# Reshaping a minibinder against an F-box protein

Our target was an F-box protein from fabids.

Target sequence: MNCMMFIFFRPRSRWSCQITDAGLIRISYAKCIGNLTSISLWGLTGITDEGVVQLISRTRSLRHLNVGGTFITDESLFAIAKSCPKMETIVLWSCRHVTKNGLIALVGQCLKLKSMNVWGTRVPVECLNNLLIMSPTLQIKI

Starting minibinder: QRLTLREAVERGDEDAIKERVREQVREQLPPDTKIKDIEVFQEPDAVIVDVTVNNPDVPAPKRLKQ

Computed backbone of the complex, before any changes:
Amino acid sequence: MNCMMFIFFRPRSRWSCQITDAGLIRISYAKCIGNLTSISLWGLTGITDEGVVQLISRTRSLRHLNVGGTFITDESLFAIAKSCPKMETIVLWSCRHVTKNGLIALVGQCLKLKSMNVWGTRVPVECLNNLLIMSPTLQIKI
Amino acid sequence: QRLTLREAVERGDEDAIKERVREQVREQLPPDTKIKDIEVFQEPDAVIVDVTVNNPDVPAPKRLKQ
């Protein structure tokens, strides 16, 4: 039986908590998690490699991921490159601990990647030009 | 008048969540595919929605708009 899965995070308020790595790990065990195609963790400062690596290991159908404003490193990017072959869009806005090595892994292994937002990373522009040589159709947003 | 998906999720209004999700999923599905069930699981920090359809060959869903 086909199951489509959607996750909607609650905004932080007096009545609810902002999700953290522990919450993301809990969600990674949801029944239909393998059918998840899109998730945004935008601005969730309680999210690091611990939660992202665990989620990514169980979300092989993921096509769209936004981890902007989180505290991930290349460890998360290596996990995405290994586990998410259908990835089409990744937002890495302000992920200051990401380096060229993580980006090379993503572009080299996520062969369906169409768009990558790297605004606010510390990766030099020369590296970004080399990534476009590897994948000429990739749109890199600065 | 009626709640948006964002408003329904914030309030935890399961009926409104189901209706907004049904509308957007219906737009993505082939005409001959039927939604069999929509289950809502509410967590303190997230709402999980499982949509079951009668056809195993449906395309991967697009992201829903809030």

Every structure and every shift in binding described here came from computation, and none was checked by experiment.

## 1. V49M/N55Y

We began with V49M/N55Y, which ranked far worse than the starting binder. On the binder's second strand, V49 had formed a backbone hydrogen bond with target F6 and packed against target F8, while loop residue N55 only grazed target N2. The variant had no reliable pose, so we could not trace the damage to either substitution.

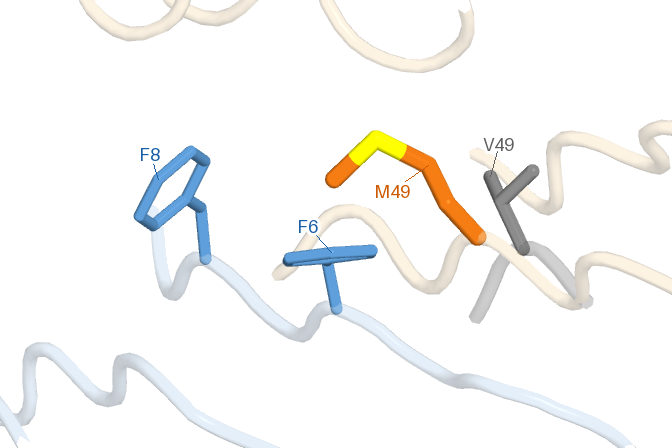
V49M beside target F6 and F8, with the old side chain gray, the new one orange and target residues blue. Throughout, dashed lines are the polar contacts of just the one model drawn; the discussion ignores those that don't recur across predictions.

## 2. E10M/N55M

With E10M/N55M, predicted binding was much weaker. E10, in the binder's first helix, had rested against target P11, and again no dependable pose emerged. Both designs so far had replaced N55, which suggested that this small polar residue might support its loop, though neither changed it alone.

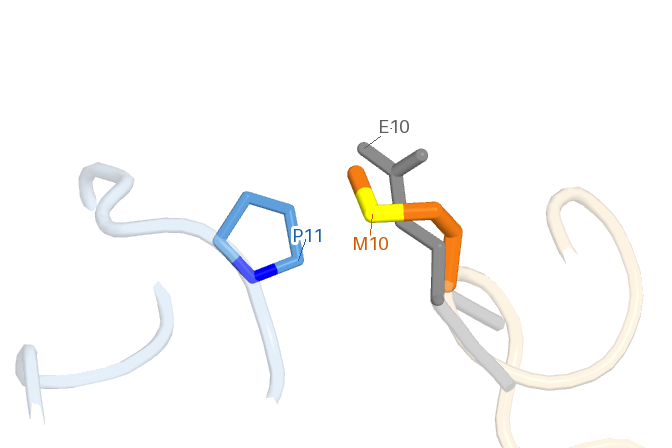
E10M near target P11, with the variant superimposed on the earlier design's pose.

## 3. V25L/K34E

V25L/K34E ranked better and became the working design. In the binder's second helix, leucine lay against target F6 just as valine had, and binder V53 picked up packing on target M4. Loop position 34 made no lasting target contact with either charge. The longer leucine may have fitted more snugly, but the contacts did little to explain the gain.

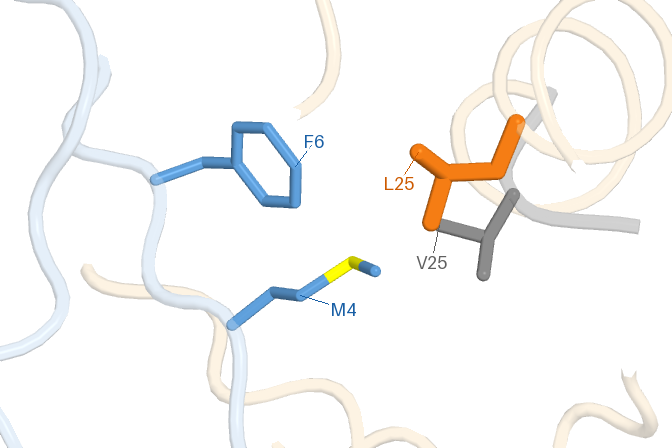
V25L with target M4 and F6.

## 4. E10R/Q66L

Predicted affinity was far lower for E10R/Q66L, so we kept design 3. Binder E10 had touched target P11, and the terminal Q66 had leaned on target F8. One substitution reversed a charge and the other removed a polar group, but without a trustworthy pose the cause stayed open.

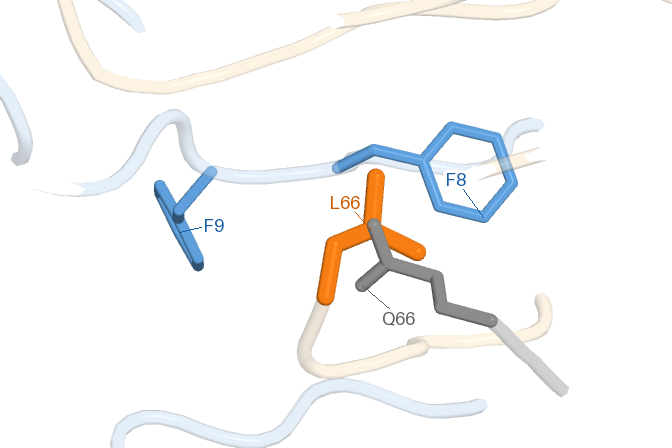
Q66L near target F8 and F9, with the variant overlaid on the earlier design's pose.

## 5. Q1P/D50L

Q1P/D50L gave stronger predicted binding and took over as the working design. Position 1 had no stable target contact before or after. On the second strand, D50 had held a charge against target C3 and C32; leucine kept both contacts and also reached target M5. A nonpolar side chain plausibly suited this sulfur-rich patch better.

The surroundings shifted too. Binder D37 formed a salt bridge with target K31, and binder E39 engaged target A30 and K31, while binder D45 let go of target I19 and R26.

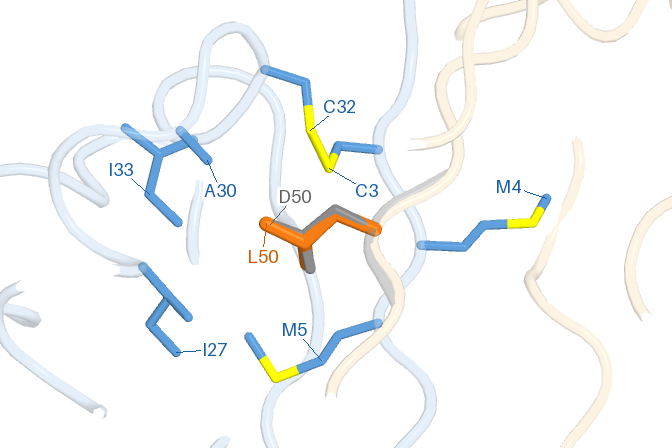
D50L among target C3, M5, C32 and their neighbors, with the old binder placed on the new pose.

## 6. V9E/P61V

Next came V9E/P61V, which ranked worse than design 5. In the first helix, glutamate kept V9's backbone hydrogen bond to target R10 but lost its packing on target F8. In the binder's late loop, valine added target F6 to the M4 contact that P61 had made. Losing nonpolar cover on F8 may have outweighed that addition.

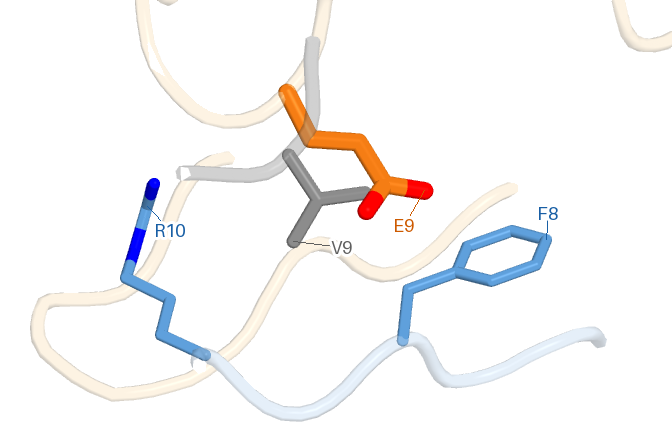
V9E with target F8 and R10.

## 7. E43L/P59K

For E43L/P59K, predicted affinity was higher, and we carried both substitutions forward. On the binder's first strand, E43 had formed a salt bridge with target R26. Leucine gave that up, kept the backbone hydrogen bond to target R10, and settled against target I19 and G23. Loop position 59 only brushed target M4 either way. Nonpolar packing thus seemed worth more here than the charge pair, although a contribution from K59 remained possible.

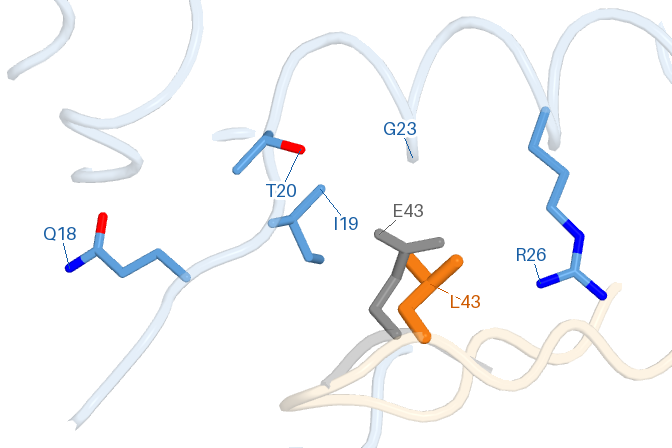
E43L with target I19, G23, R26 and nearby residues.

## 8. V47N/L64V

V47N/L64V ranked far worse than the working design. Asparagine preserved the second strand's backbone bond to target F8, packed on that residue and added a hydrogen bond to the target's R10 backbone. But loop residue L64 had covered target F6 and F8, and the shorter valine scarcely reached F8. Binder V9 also lost its bond to target R10. Exposed aromatic rings, or asparagine's poorer fit in a strand, could explain the drop.

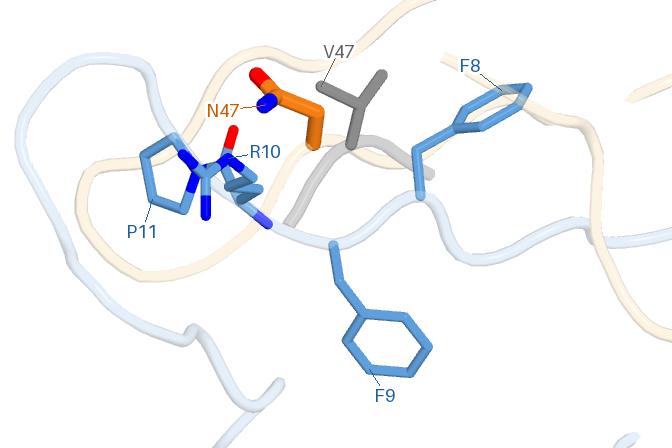
V47N beside target F8, F9, R10 and P11.

## 9. P44V/D45V

Predicted binding was essentially unchanged by P44V/D45V, and design 7 stayed. Both positions, in the turn between the binder's strands, kept their backbone hydrogen bonds to target R10. V45 added packing on target C17, Q18 and I19, yet the extra contact brought no net benefit.

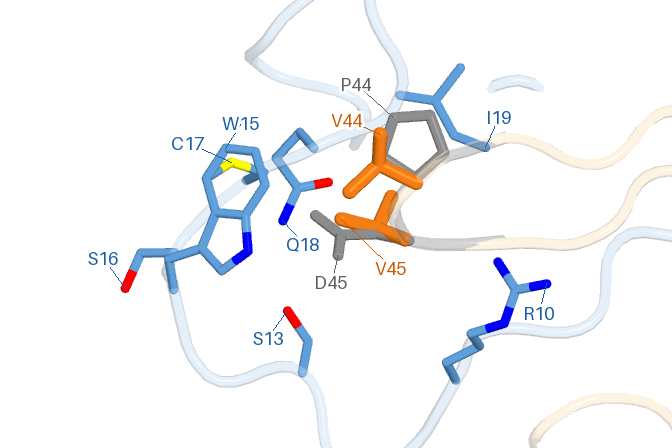
P44V and D45V near target R10, C17, Q18 and I19.

## 10. F41W/A60L

With F41W/A60L, predicted affinity was lower. On the first strand, F41 had lain across the target helix at R26, I27 and A30; tryptophan did likewise and also reached target Y29. Loop position 60 stayed on target M4. Elsewhere, binder V21, I48 and V53 lost packing on target F8, I7 and M4, respectively, so the added bulk may have nudged the partners out of fit.

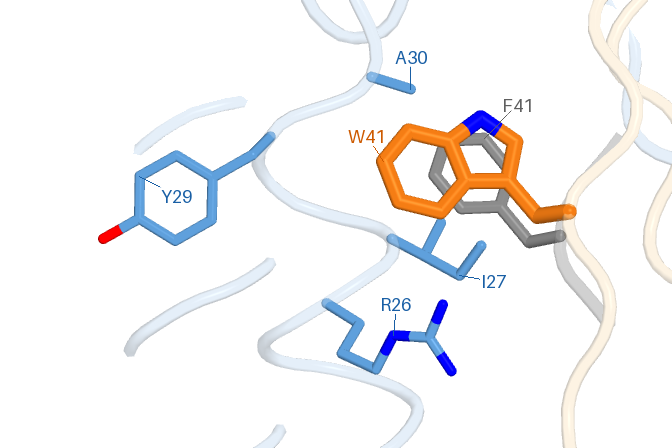
F41W against target R26, I27, Y29 and A30.

## 11. I48M/V53I

The conservative-looking pair I48M/V53I ranked far worse. Along the second strand, M48 met the same target residues as isoleucine had: M5, I7, I19 and I27. I53 retained valine's backbone bond to target N2 and its packing on N2 and M4. The contacts did not account for the loss; perhaps this strand was sensitive to exact side-chain shape.

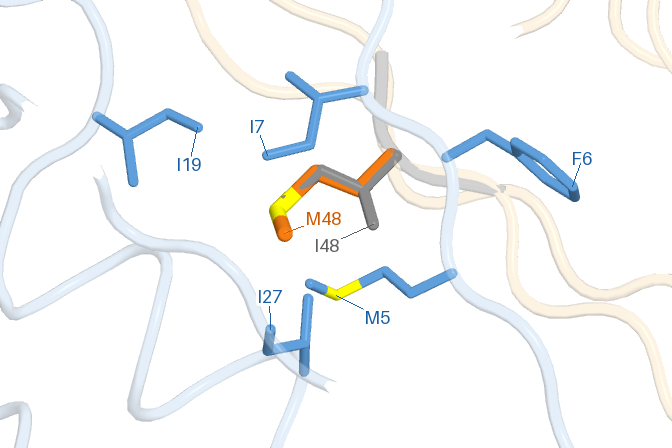
I48M among target M5, F6, I7, I19 and I27.

## 12. E10G/P56F

E10G/P56F ranked about level with the working design and was not kept. Glycine gave up most of E10's contact with target P11, while phenylalanine at loop position 56 merely skimmed target M1, N2 and R63. Glutamate therefore appeared dispensable at position 10, and its loss alone was unlikely to explain designs 2 and 4.

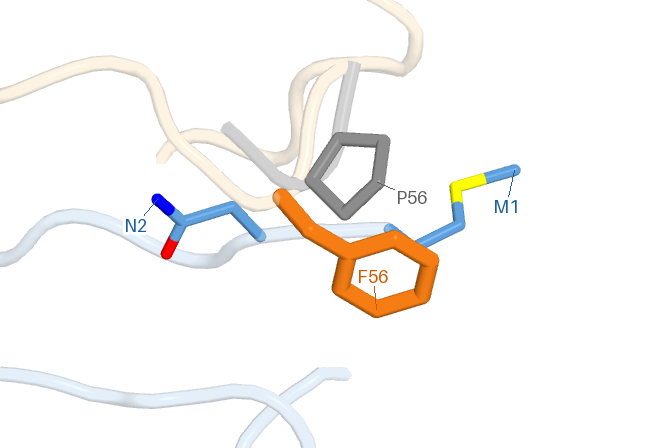
P56F near target M1 and N2.

## 13. F41L/L50Q

Predicted binding was far weaker with F41L/L50Q. Leucine at 41 no longer held the target helix at R26, I27 and A30, and glutamine at 50 only grazed the C3, M5 and C32 patch that leucine had covered. Binder D45 regained its salt bridge to target R26, without rescuing the design. Losing both nonpolar anchors probably drove the result, in unknown proportions.

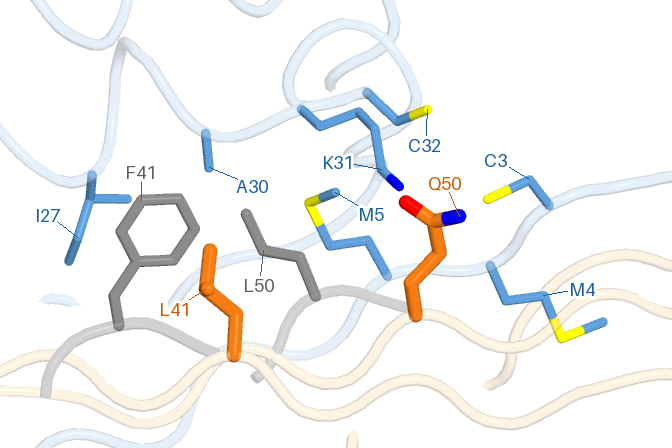
F41L and L50Q with target C3, M5, I27, A30, C32 and their neighbors.

## 14. V9Y/V58S

V9Y/V58S ranked worse than design 7. Tyrosine kept V9's contacts with target F8 and R10, although binder V21 came off F8. Loop residue V58 had packed on target M4 and bonded through its backbone to target N2; serine lost both interactions. Crowding near F8 and a loosened loop were both plausible causes.

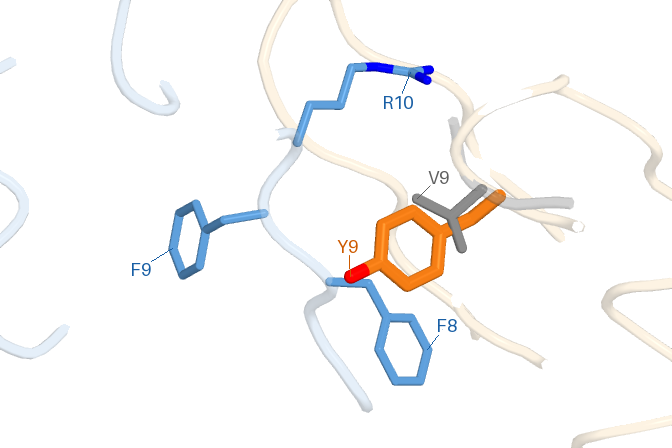
V9Y beside target F8, F9 and R10.

## 15. L25V/Q66Y

For L25V/Q66Y, predicted affinity held roughly steady, so the working design stood. The restored V25 still packed on target F6. Tyrosine kept Q66's contact with target F8, packed on target F9 and hydrogen-bonded to its backbone. Either both substitutions mattered little or they offset each other, which left leucine's part in design 3 unsettled.

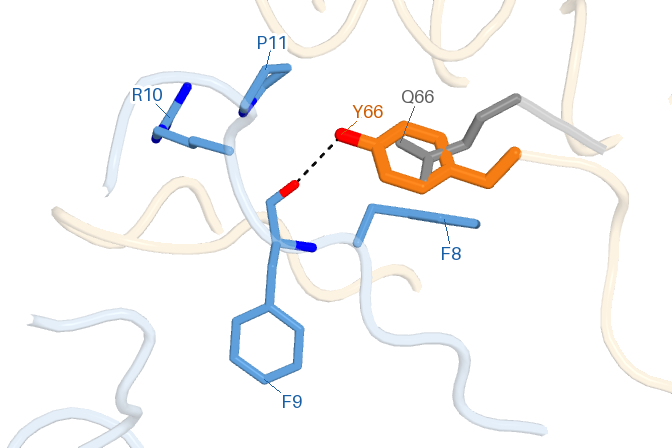
Q66Y with target F8, F9, R10 and P11.

## 16. L43Y/D45R

L43Y/D45R ranked far worse. Tyrosine stayed against target G23 and hydrogen-bonded to its backbone, but lost leucine's packing on target I19. R45 reached target S13 and Q18, and both positions kept their backbone bonds to target R10. The lost packing, or a new positive charge near an arginine-rich target loop, may have been responsible.

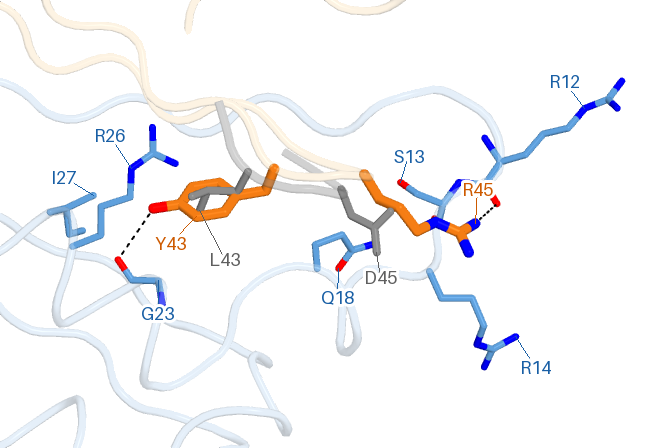
L43Y and D45R near target R12, S13, R14, Q18, G23 and R26.

## What this target wants from a binder

The best was design 7, carrying Q1P/V25L/K34E/E43L/D50L/P59K. It ranked far better than the start, with a confidently modelled interface.

Final minibinder: PRLTLREAVERGDEDAIKERVREQLREQLPPDTEIKDIEVFQLPDAVIVLVTVNNPDVKAPKRLKQ

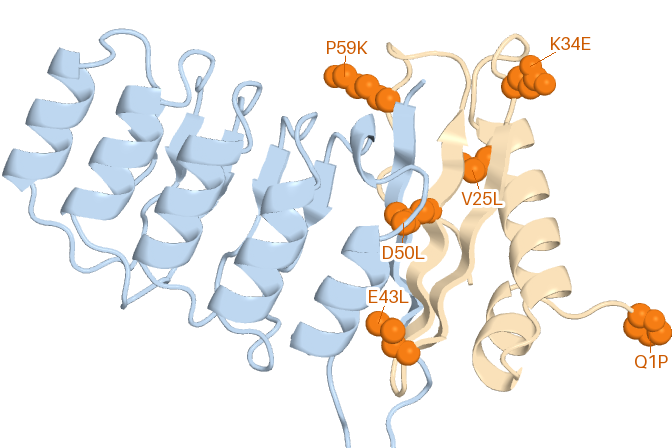
The whole final complex, with the target pale blue, the binder pale orange and side chains that differ from the start as orange spheres.

The predictions favored a binder strand paired with the target's N-terminal strand, with binder V47, V49, V51 and V53 bonding through their backbones to target F8, F6, M4 and N2. The turn at binder positions 43 to 45 held target R10, also through its backbone.

Around that frame, they favored well-fitted nonpolar side chains: leucine at 50 for target C3, M5 and C32; leucine at 43 for target I19 and G23; phenylalanine at 41 for the target helix; and isoleucine at 48 between the target's strand and helix. Binder L5, V9, V21, L25 and L64 covered target F6 and F8, while binder V58 covered target M4.

Since substitutions always came in pairs, the cautions are inferences. The predictions argued against polar residues at 9, 47, 50 and 58, extra bulk at 9, 41 and 43, shrinking 41 or 64, arginine at 45, methionine at 48 or 49, and large replacements for N55. Extra contacts or hydrogen bonds at the rim did not reliably raise predicted affinity.